# Mutating a helical minibinder against a COQ10 START domain

The target is a coenzyme Q-binding protein COQ10 START domain-containing protein from a bacterium of the candidate division Zixibacteria.

Target sequence: MTTITQSSSSNPGITAIHRTSCTSGRYCAGTHEEGKQMPTFEQVTYIERDIQTVFNFHLDLNNLLKISPDDANLQIFHAPEKIEQGSRIGLFVKIGPITTTMETVVEILQPPHKFVDRQIGGFFAKWVHTHLFEKVTRNKTKLTDRIEYSLPGGVFTNVVGGGIAQRKIEEMFRHRAERTKKLLEKESD

The starting binder, a 92-residue minibinder: SDPLRYLVELMRILNKVIDPDNLKEGLAELEKIKEKFKDYPEIQRLIKKIERMIRDQLRGGGDEESDEEFVKAVLRLQDAVADIFSEFLAQQ

The two are predicted to dock like this:
């Protein structure tokens, strides 16, 4: 059984869909592992800025800090001066009750349209974040954030509960999108 | 710096013990890293508590109540590490 949660922020330029895990042991989209759940979160944000500016904004780690919610307590313990394909980034982050490191690699970097980062160490069993940038007009960009993730099995998932991670992912990306629009659209005006 | 490195390393070990398949490896790593935190008695106490709980799990002593206690202990140690980490960054 697949559960789909769709939400919109108070900002009409942000639309999100969170597909929850299948529970029947039948086919789970995007995986060959029988019975494993692979939730996906997808958020579309329309930003009134040119595609190159929007893309470059998201490659600057200082901007990641500016757009992250305060309760994520996000801190960088490792990063290169410039983000390139293969770059590794280490973050200290709070996700609900869980305080952890999250270490990622930039697996794909295709300016100004796409980049993908994948967790190589952290709380999740799997985390792949795809950023897609599409030009709508000269001064309007469609950003798609797609998160493919799975939670670790065992006692932590049973005690903490997967719903907390789902809600915190939704809250984090909504906050990031709202802040990004605020920062980028005010500069253009 | 050396203190931030050990804090990150301890957090990486704690991430490992989230997966029960890594409990033996995580236990060995906790035993080694504990010596780096001699000057932090609360960290030492929490590591020793978690080591004991891992040993109990490896002997087949797990149940719902002990699982909840293990998760709470790991979360408390993660929070303690985060507090120290934030203090070091604030001093920069």
């Amino acid at each position: 059984m697949t559960t789909i949660t769709q939400s919109s922020s108070s900002n009409p330029g942000i639309t999100a869909i969170h597909r929850t895990s299948c529970t029947s042991g039948r086919y789970c989209a995007g995986t060959h592992e029988e019975g494993k759940q692979m939730p996906t979160f997808e958020q579309v944000t329309y930003i009134e800025r040119d595609i190159q500016t929007v893309f470059n904004f998201h490659l600057d780690l200082n901007n990641l800090l500016k757009i992250s919610p305060d309760d994520a307590n996000l801190q960088i313990f490792h990063a290169p001066e410039k983000i390139e394909q293969g770059s590794r980034i280490g973050l200290f982050v709070k996700i609900g009750p869980i305080t952890t490191t999250m270490e990622t690699v930039v697996e794909i970097l295709q300016p100004p349209h796409k980049f993908v980062d994948r967790q190589i160490g952290g709380f999740f069993a799997k985390w792949v974040h795809t950023h897609l940038f599409e030009k709508v007009t000269r001064n309007k960009t469609k950003l798609t954030d797609r998160i493919e993730y799975s939670l670790p099995g065992g006692v932590f998932t049973n005690v903490v509960g997967g719903g907390i991670a789902q809600r915190k992912i939704e809250e984090m990306f909504r906050h990031r999108a709202e802040r990004t629009k605020k920062l980028l659209e005010k500069e253009s005006d | 710096s050396d203190p931030l490195r050990y804090l990150v390393e301890l957090m990486r070990i704690l991430n490992k013990v989230i997966d029960p398949d890594n409990l033996k490896e995580g236990l060995a790593e906790l035993e080694k890293i504990k010596e780096k935190f001699k000057d932090y008695p609360e960290i030492q106490r929490l590591i020793k508590k978690i080591e004991r709980m891992i040993r109990d799990q490896l002997r087949g002593g797990g149940d719902e109540e002990s699982d909840e206690e293990f998760v709470k202990a790991v979360l408390r140690l993660q929070d303690a590490v985060a507090d120290i980490f934030s203090e070091f960054l604030a001093q920069q």

The target's site combines a strand surface, including Q75, F77, F92 and I98 to T101, with a helical patch at V155, F156 and V159. The binder covers it with helices 1 and 4. All structures and outcomes here are computed predictions, untested by experiment. Each mutant is compared with the parent sequence, the best design up to that point.

## Helix 4 and the target's strands

The modeled complex suggests that L to R at position 89 tightens binding. The leucine in helix 4 rests against target Q75, whereas arginine hydrogen bonds to the backbone of target I76. Its long, polar side chain plausibly suits this exposed backbone, although contacts also shift elsewhere, with binder E64 and E68 reaching target N158. This mutant becomes the parent sequence.

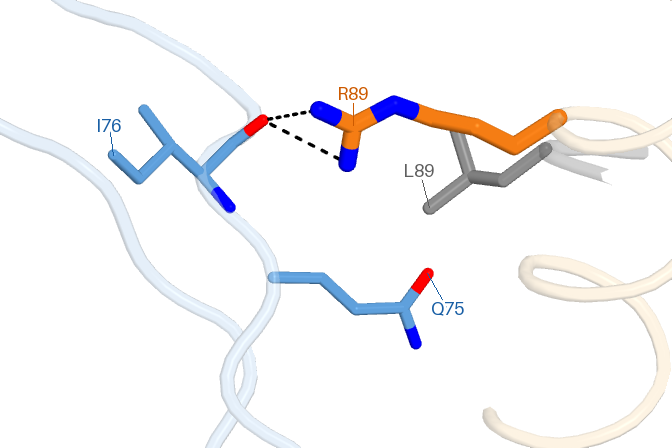
L to R at position 89 beside target Q75 and I76, with the old side chain gray, the new one orange and target residues blue. These views use one predicted model apiece and draw its polar contacts as dashes; the text goes by what most predictions agree on, which may be fewer bonds.

Should K to L at position 72 and F to Q at position 85 be made together, predicted recognition of the target deteriorates sharply. Position 72 loses its contact with target V159. Binder F85 lies against target Q75, F77 and F92, and glutamine keeps only F92. Losing a ring from this aromatic patch is a likely cost, but either mutation could contribute.

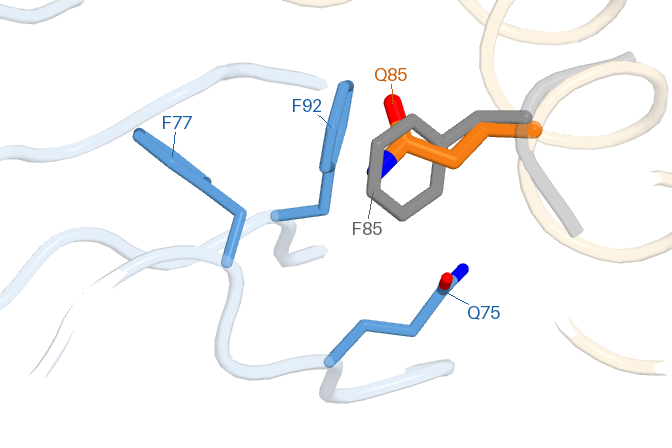
F to Q at position 85, with target Q75, F77 and F92.

The mutant with V to K at position 8 and A to L at position 82 shows a large loss in predicted affinity. In the parent sequence, V8 of helix 1 touches target F77 and F92, and A82 also touches F92. The mutant cannot be placed reliably on the target. Burying lysine's charge against two rings may be responsible, though leucine's effect is not isolated.

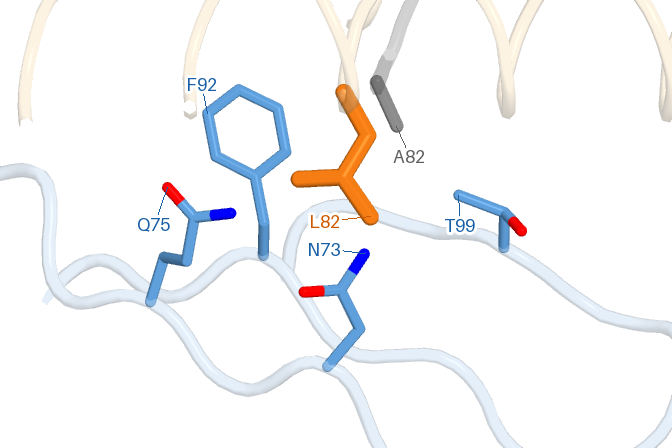
A to L at position 82, with target N73, Q75, F92 and T99.

## The loop after helix 1

When P to A at position 20 is modeled, the stability of the complex is essentially unaffected. Proline makes no lasting contact with the target, and alanine only grazes target V155. The parent sequence keeps its proline.

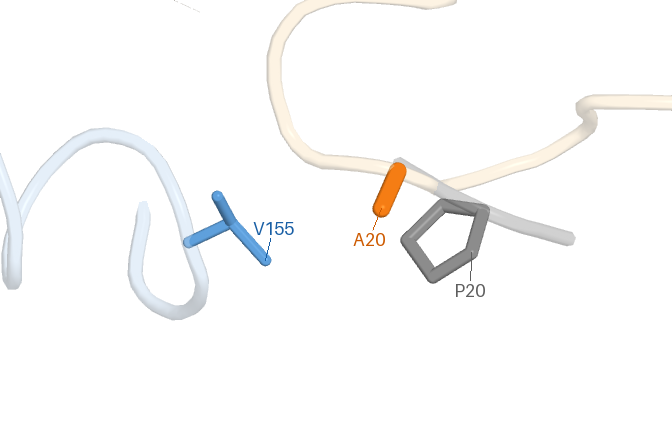
P to A at position 20, near target V155.

## The C-terminal stretch of helix 4

Introduced into the binder, F to V at position 85 compromises predicted affinity. Valine still reaches target F92 but gives up Q75 and F77. With the position now mutated alone, hydrophobicity appears insufficient: the side chain probably needs the breadth of a ring to span this patch.

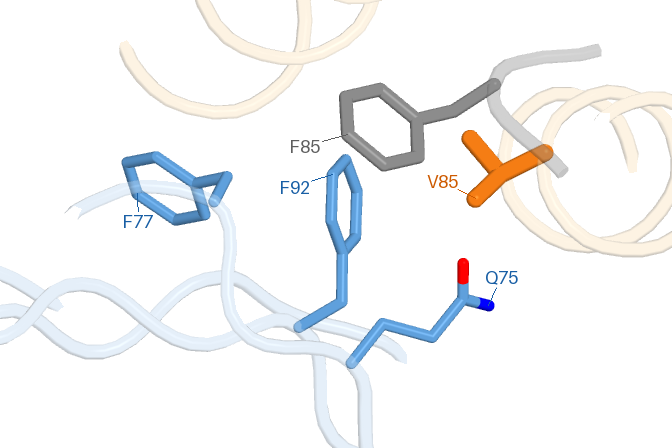
F to V at position 85, with target Q75, F77 and F92.

The model suggests that R to V at position 89 loosens binding. The hydrogen bond to the backbone of target I76 disappears, and valine finds no replacement contact. Like the original leucine, it has no side-chain donor, which may explain why arginine outperforms both.

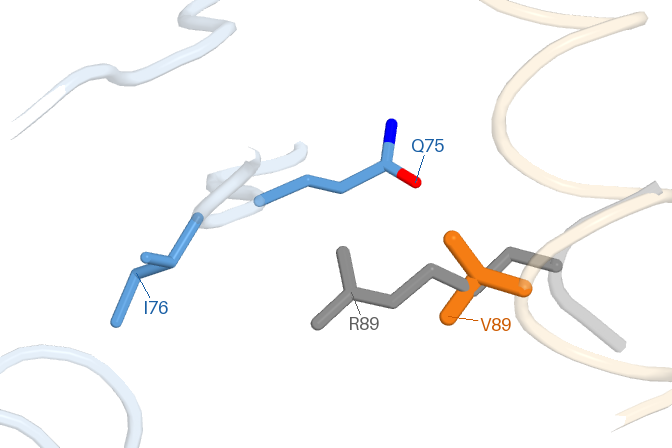
R to V at position 89, beside target Q75 and I76.

Should S to T at position 86 be made, recognition is expected to continue much as before. Both side chains carry a hydroxyl and hydrogen bond to target Q75, so the extra methyl group seems to matter little. Serine stays.

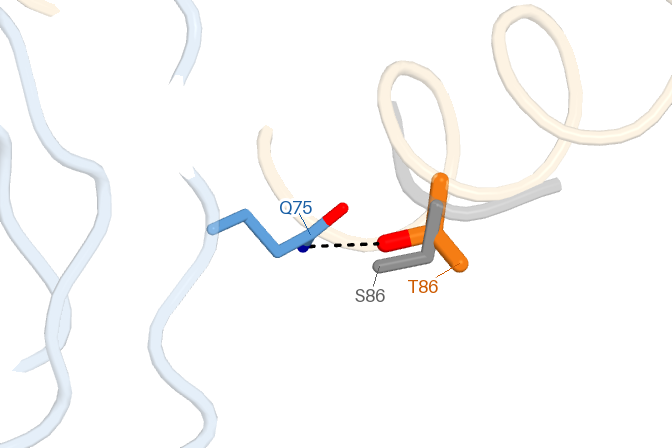
S to T at position 86, beside target Q75.

Combining V to A at position 8 with F to D at position 85 brings a large drop in computed affinity. Both original residues contact target F77 and F92, and the mutant has no dependable binding arrangement. Shrinking one side chain while charging the other probably strips the aromatic patch of its cover.

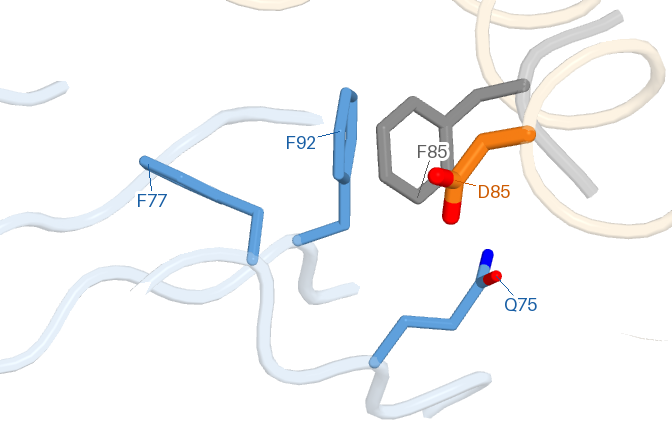
F to D at position 85, laid onto the parent's pose, with target Q75, F77 and F92.

When I to R at position 84 is modeled, the complex is greatly stabilized. Neither side chain holds a contact with the target. Elsewhere, binder M11, N15 and I18 pick up target T99, G122 and F123, respectively, while E64 and E68 lose their contacts. Similar shifts accompany the weaker valine mutant at position 89, so the contacts do not explain the gain. This mutant becomes the parent sequence.

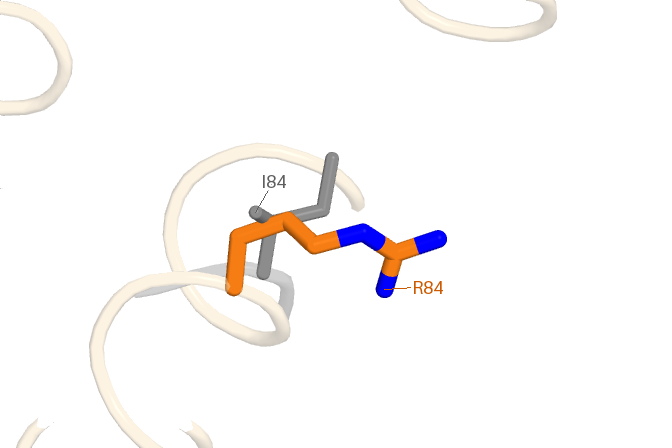
I to R at position 84, with no target residue close enough to be drawn.

Introduced together, E to D at position 64, F to Y at position 85 and F to V at position 88 improve predicted affinity. Positions 64 and 88 stay clear of the target before and after. Tyrosine keeps a ring against target F77 and F92, though the contact with Q75 lapses in this model. The source of the gain is unclear, and all three mutations are carried forward.

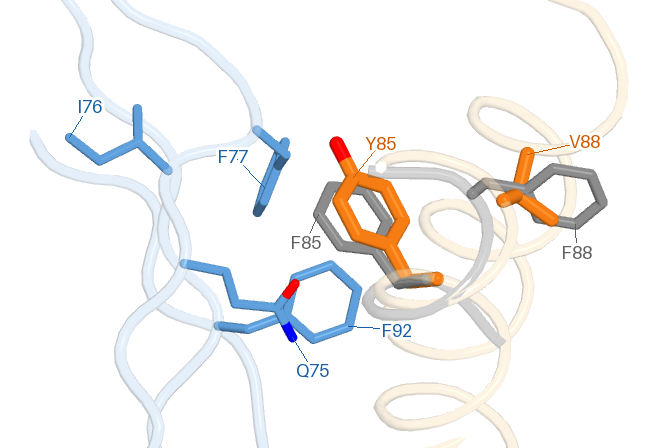
F to Y at position 85 and F to V at position 88, with target Q75, I76, F77 and F92.

## Helix 1, its loop and the middle of helix 4

Modeling suggests that N to I at position 15, I to V at position 18 and D to L at position 79 together loosen binding severely. In the parent sequence, N15 hydrogen bonds to target T100 and T101, while I18 nestles against target F123, P152 and F156. Binder D79 forms a salt bridge with target K94 and a hydrogen bond with T99. No trustworthy complex emerges for the mutant, plausibly because two polar anchors turn hydrophobic as a nonpolar contact shrinks.

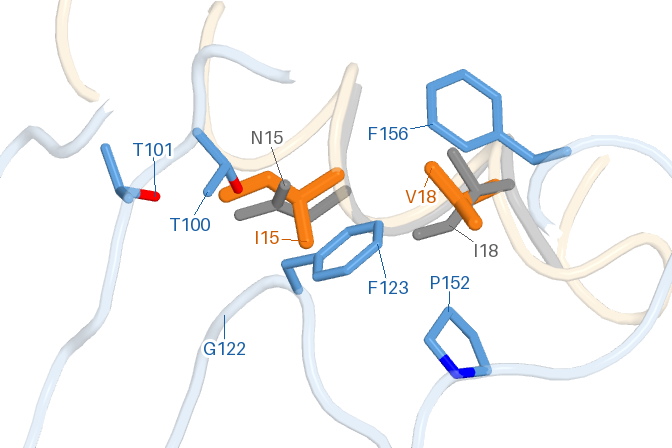
N to I at position 15 and I to V at position 18, laid onto the parent's pose, with target T100, T101, G122, F123, P152 and F156.

Should P to A at position 20 be paired with A to F at position 82, predicted recognition improves. Phenylalanine gives up alanine's backbone hydrogen bond to target Q75 but extends beyond F92 to target N73 and T99. Position 20, previously out of contact, makes a backbone-to-backbone hydrogen bond with target G153; unlike proline, alanine has an amide hydrogen to offer. The loop mutation alone was neutral in an earlier parent, which points toward the new ring, but the two may cooperate. Both enter the parent sequence.

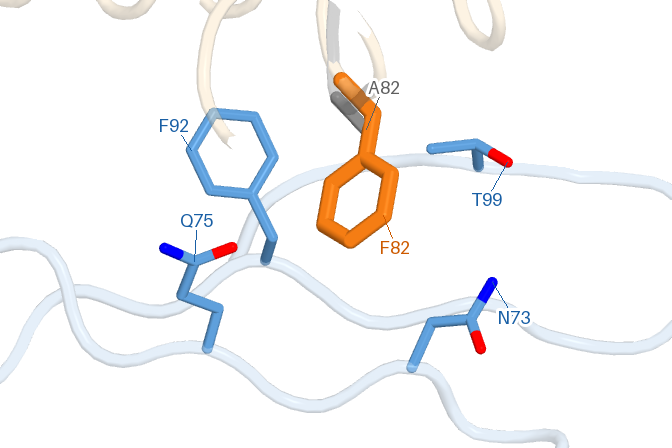
A to F at position 82, with target N73, Q75, F92 and T99.

The mutant carrying N to D at position 15 and D to A at position 19 loses predicted affinity. Aspartate at 15 retains the hydrogen bonds to target T100 and T101 and adds one to the T101 backbone. Position 19, which lay against target P152, now only brushes P152 and G153, and binder A20 loses its bond to G153. A loosened loop or a partly buried charge could outweigh the added bond.

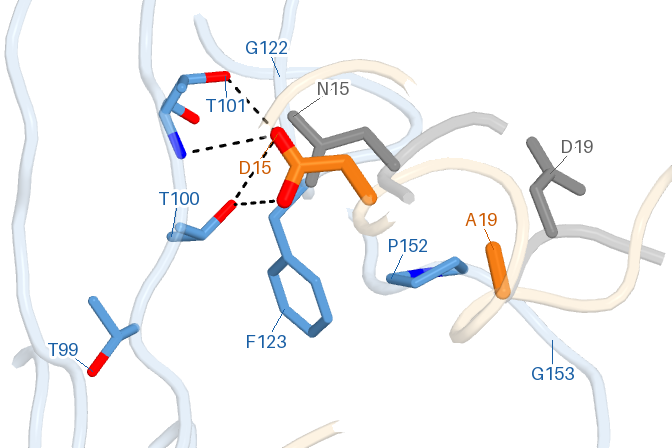
N to D at position 15 and D to A at position 19, with target T100, T101, G122, P152 and G153.

## The face toward the target's helical patch

When D to G at position 67, V to M at position 71 and F to G at position 82 are modeled, the complex is destabilized. Methionine preserves valine's contacts with target F156 and V159. The glycines, however, leave only faint contact with target V155 at position 67, and with target F92 and T99 at position 82. They remove interface surface and may also weaken helix 4.

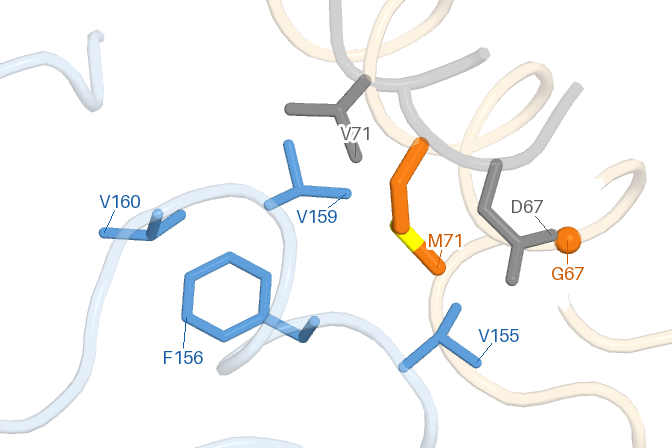
V to M at position 71 and D to G at position 67, with target V155, F156, V159 and V160.

Introduced as a pair, F to E at position 70 and L to E at position 75 badly compromise predicted affinity. Position 70 loses a marginal contact with target V155. Binder L75 sits among target P97, I98 and F156, and glutamate retains only P97. A carboxylate probably fits this greasy surface poorly, though losing F70 may also disturb the binder's fold.

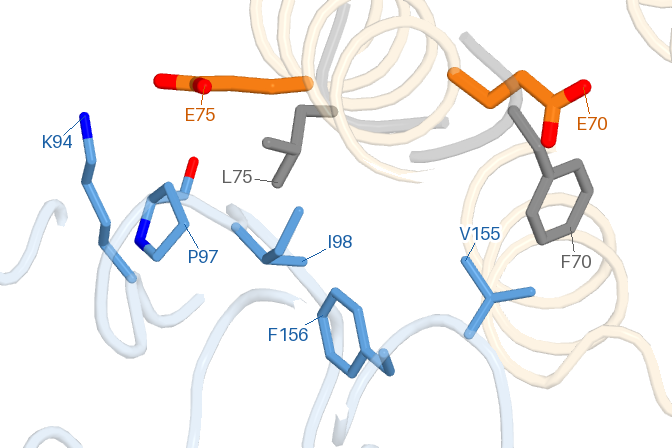
L to E at position 75 and F to E at position 70, with target K94, P97, I98, V155 and F156.

## What this target wants

The best design overall is the mutant that brought in A20 and F82, which also inherits D64, R84, Y85, V88 and R89. It is predicted to bind far better than the starting binder, with a confidently modeled interface.

Its sequence: SDPLRYLVELMRILNKVIDADNLKEGLAELEKIKEKFKDYPEIQRLIKKIERMIRDQLRGGGDDESDEEFVKAVLRLQDAVFDRYSEVRAQQ

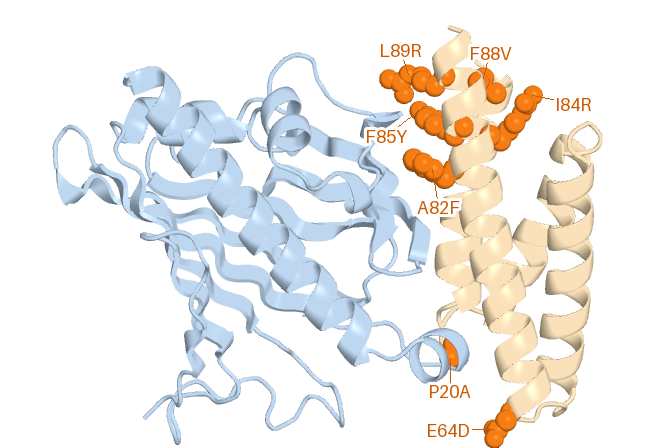
The whole final complex, with the target pale blue, the binder pale orange and side chains that differ from the start as orange spheres.

The predictions favor nonpolar cover for two patches. Around target F77 and F92, the binder supplies V8, M11 and aromatic rings at positions 82 and 85. Around target F156, it supplies I18, V71, V74 and L75.

Polar partners complete the favored interface: binder R12 with target E103, N15 with T100 and T101, Q78 with T99, and D79 with K94. Position 86 accepts either small hydroxyl side chain for target Q75, arginine at 89 reaches the I76 backbone, and alanine at 20 leaves its backbone free for G153. Arginine at 84 is strongly favored despite lying outside the interface.

The predictions disfavor valine at 85 or 89. Judging from combined mutations, they also argue against charges at 8, 75 or 85, glycines in helix 4, and hydrophobic replacements for the polar anchors at 15 and 79.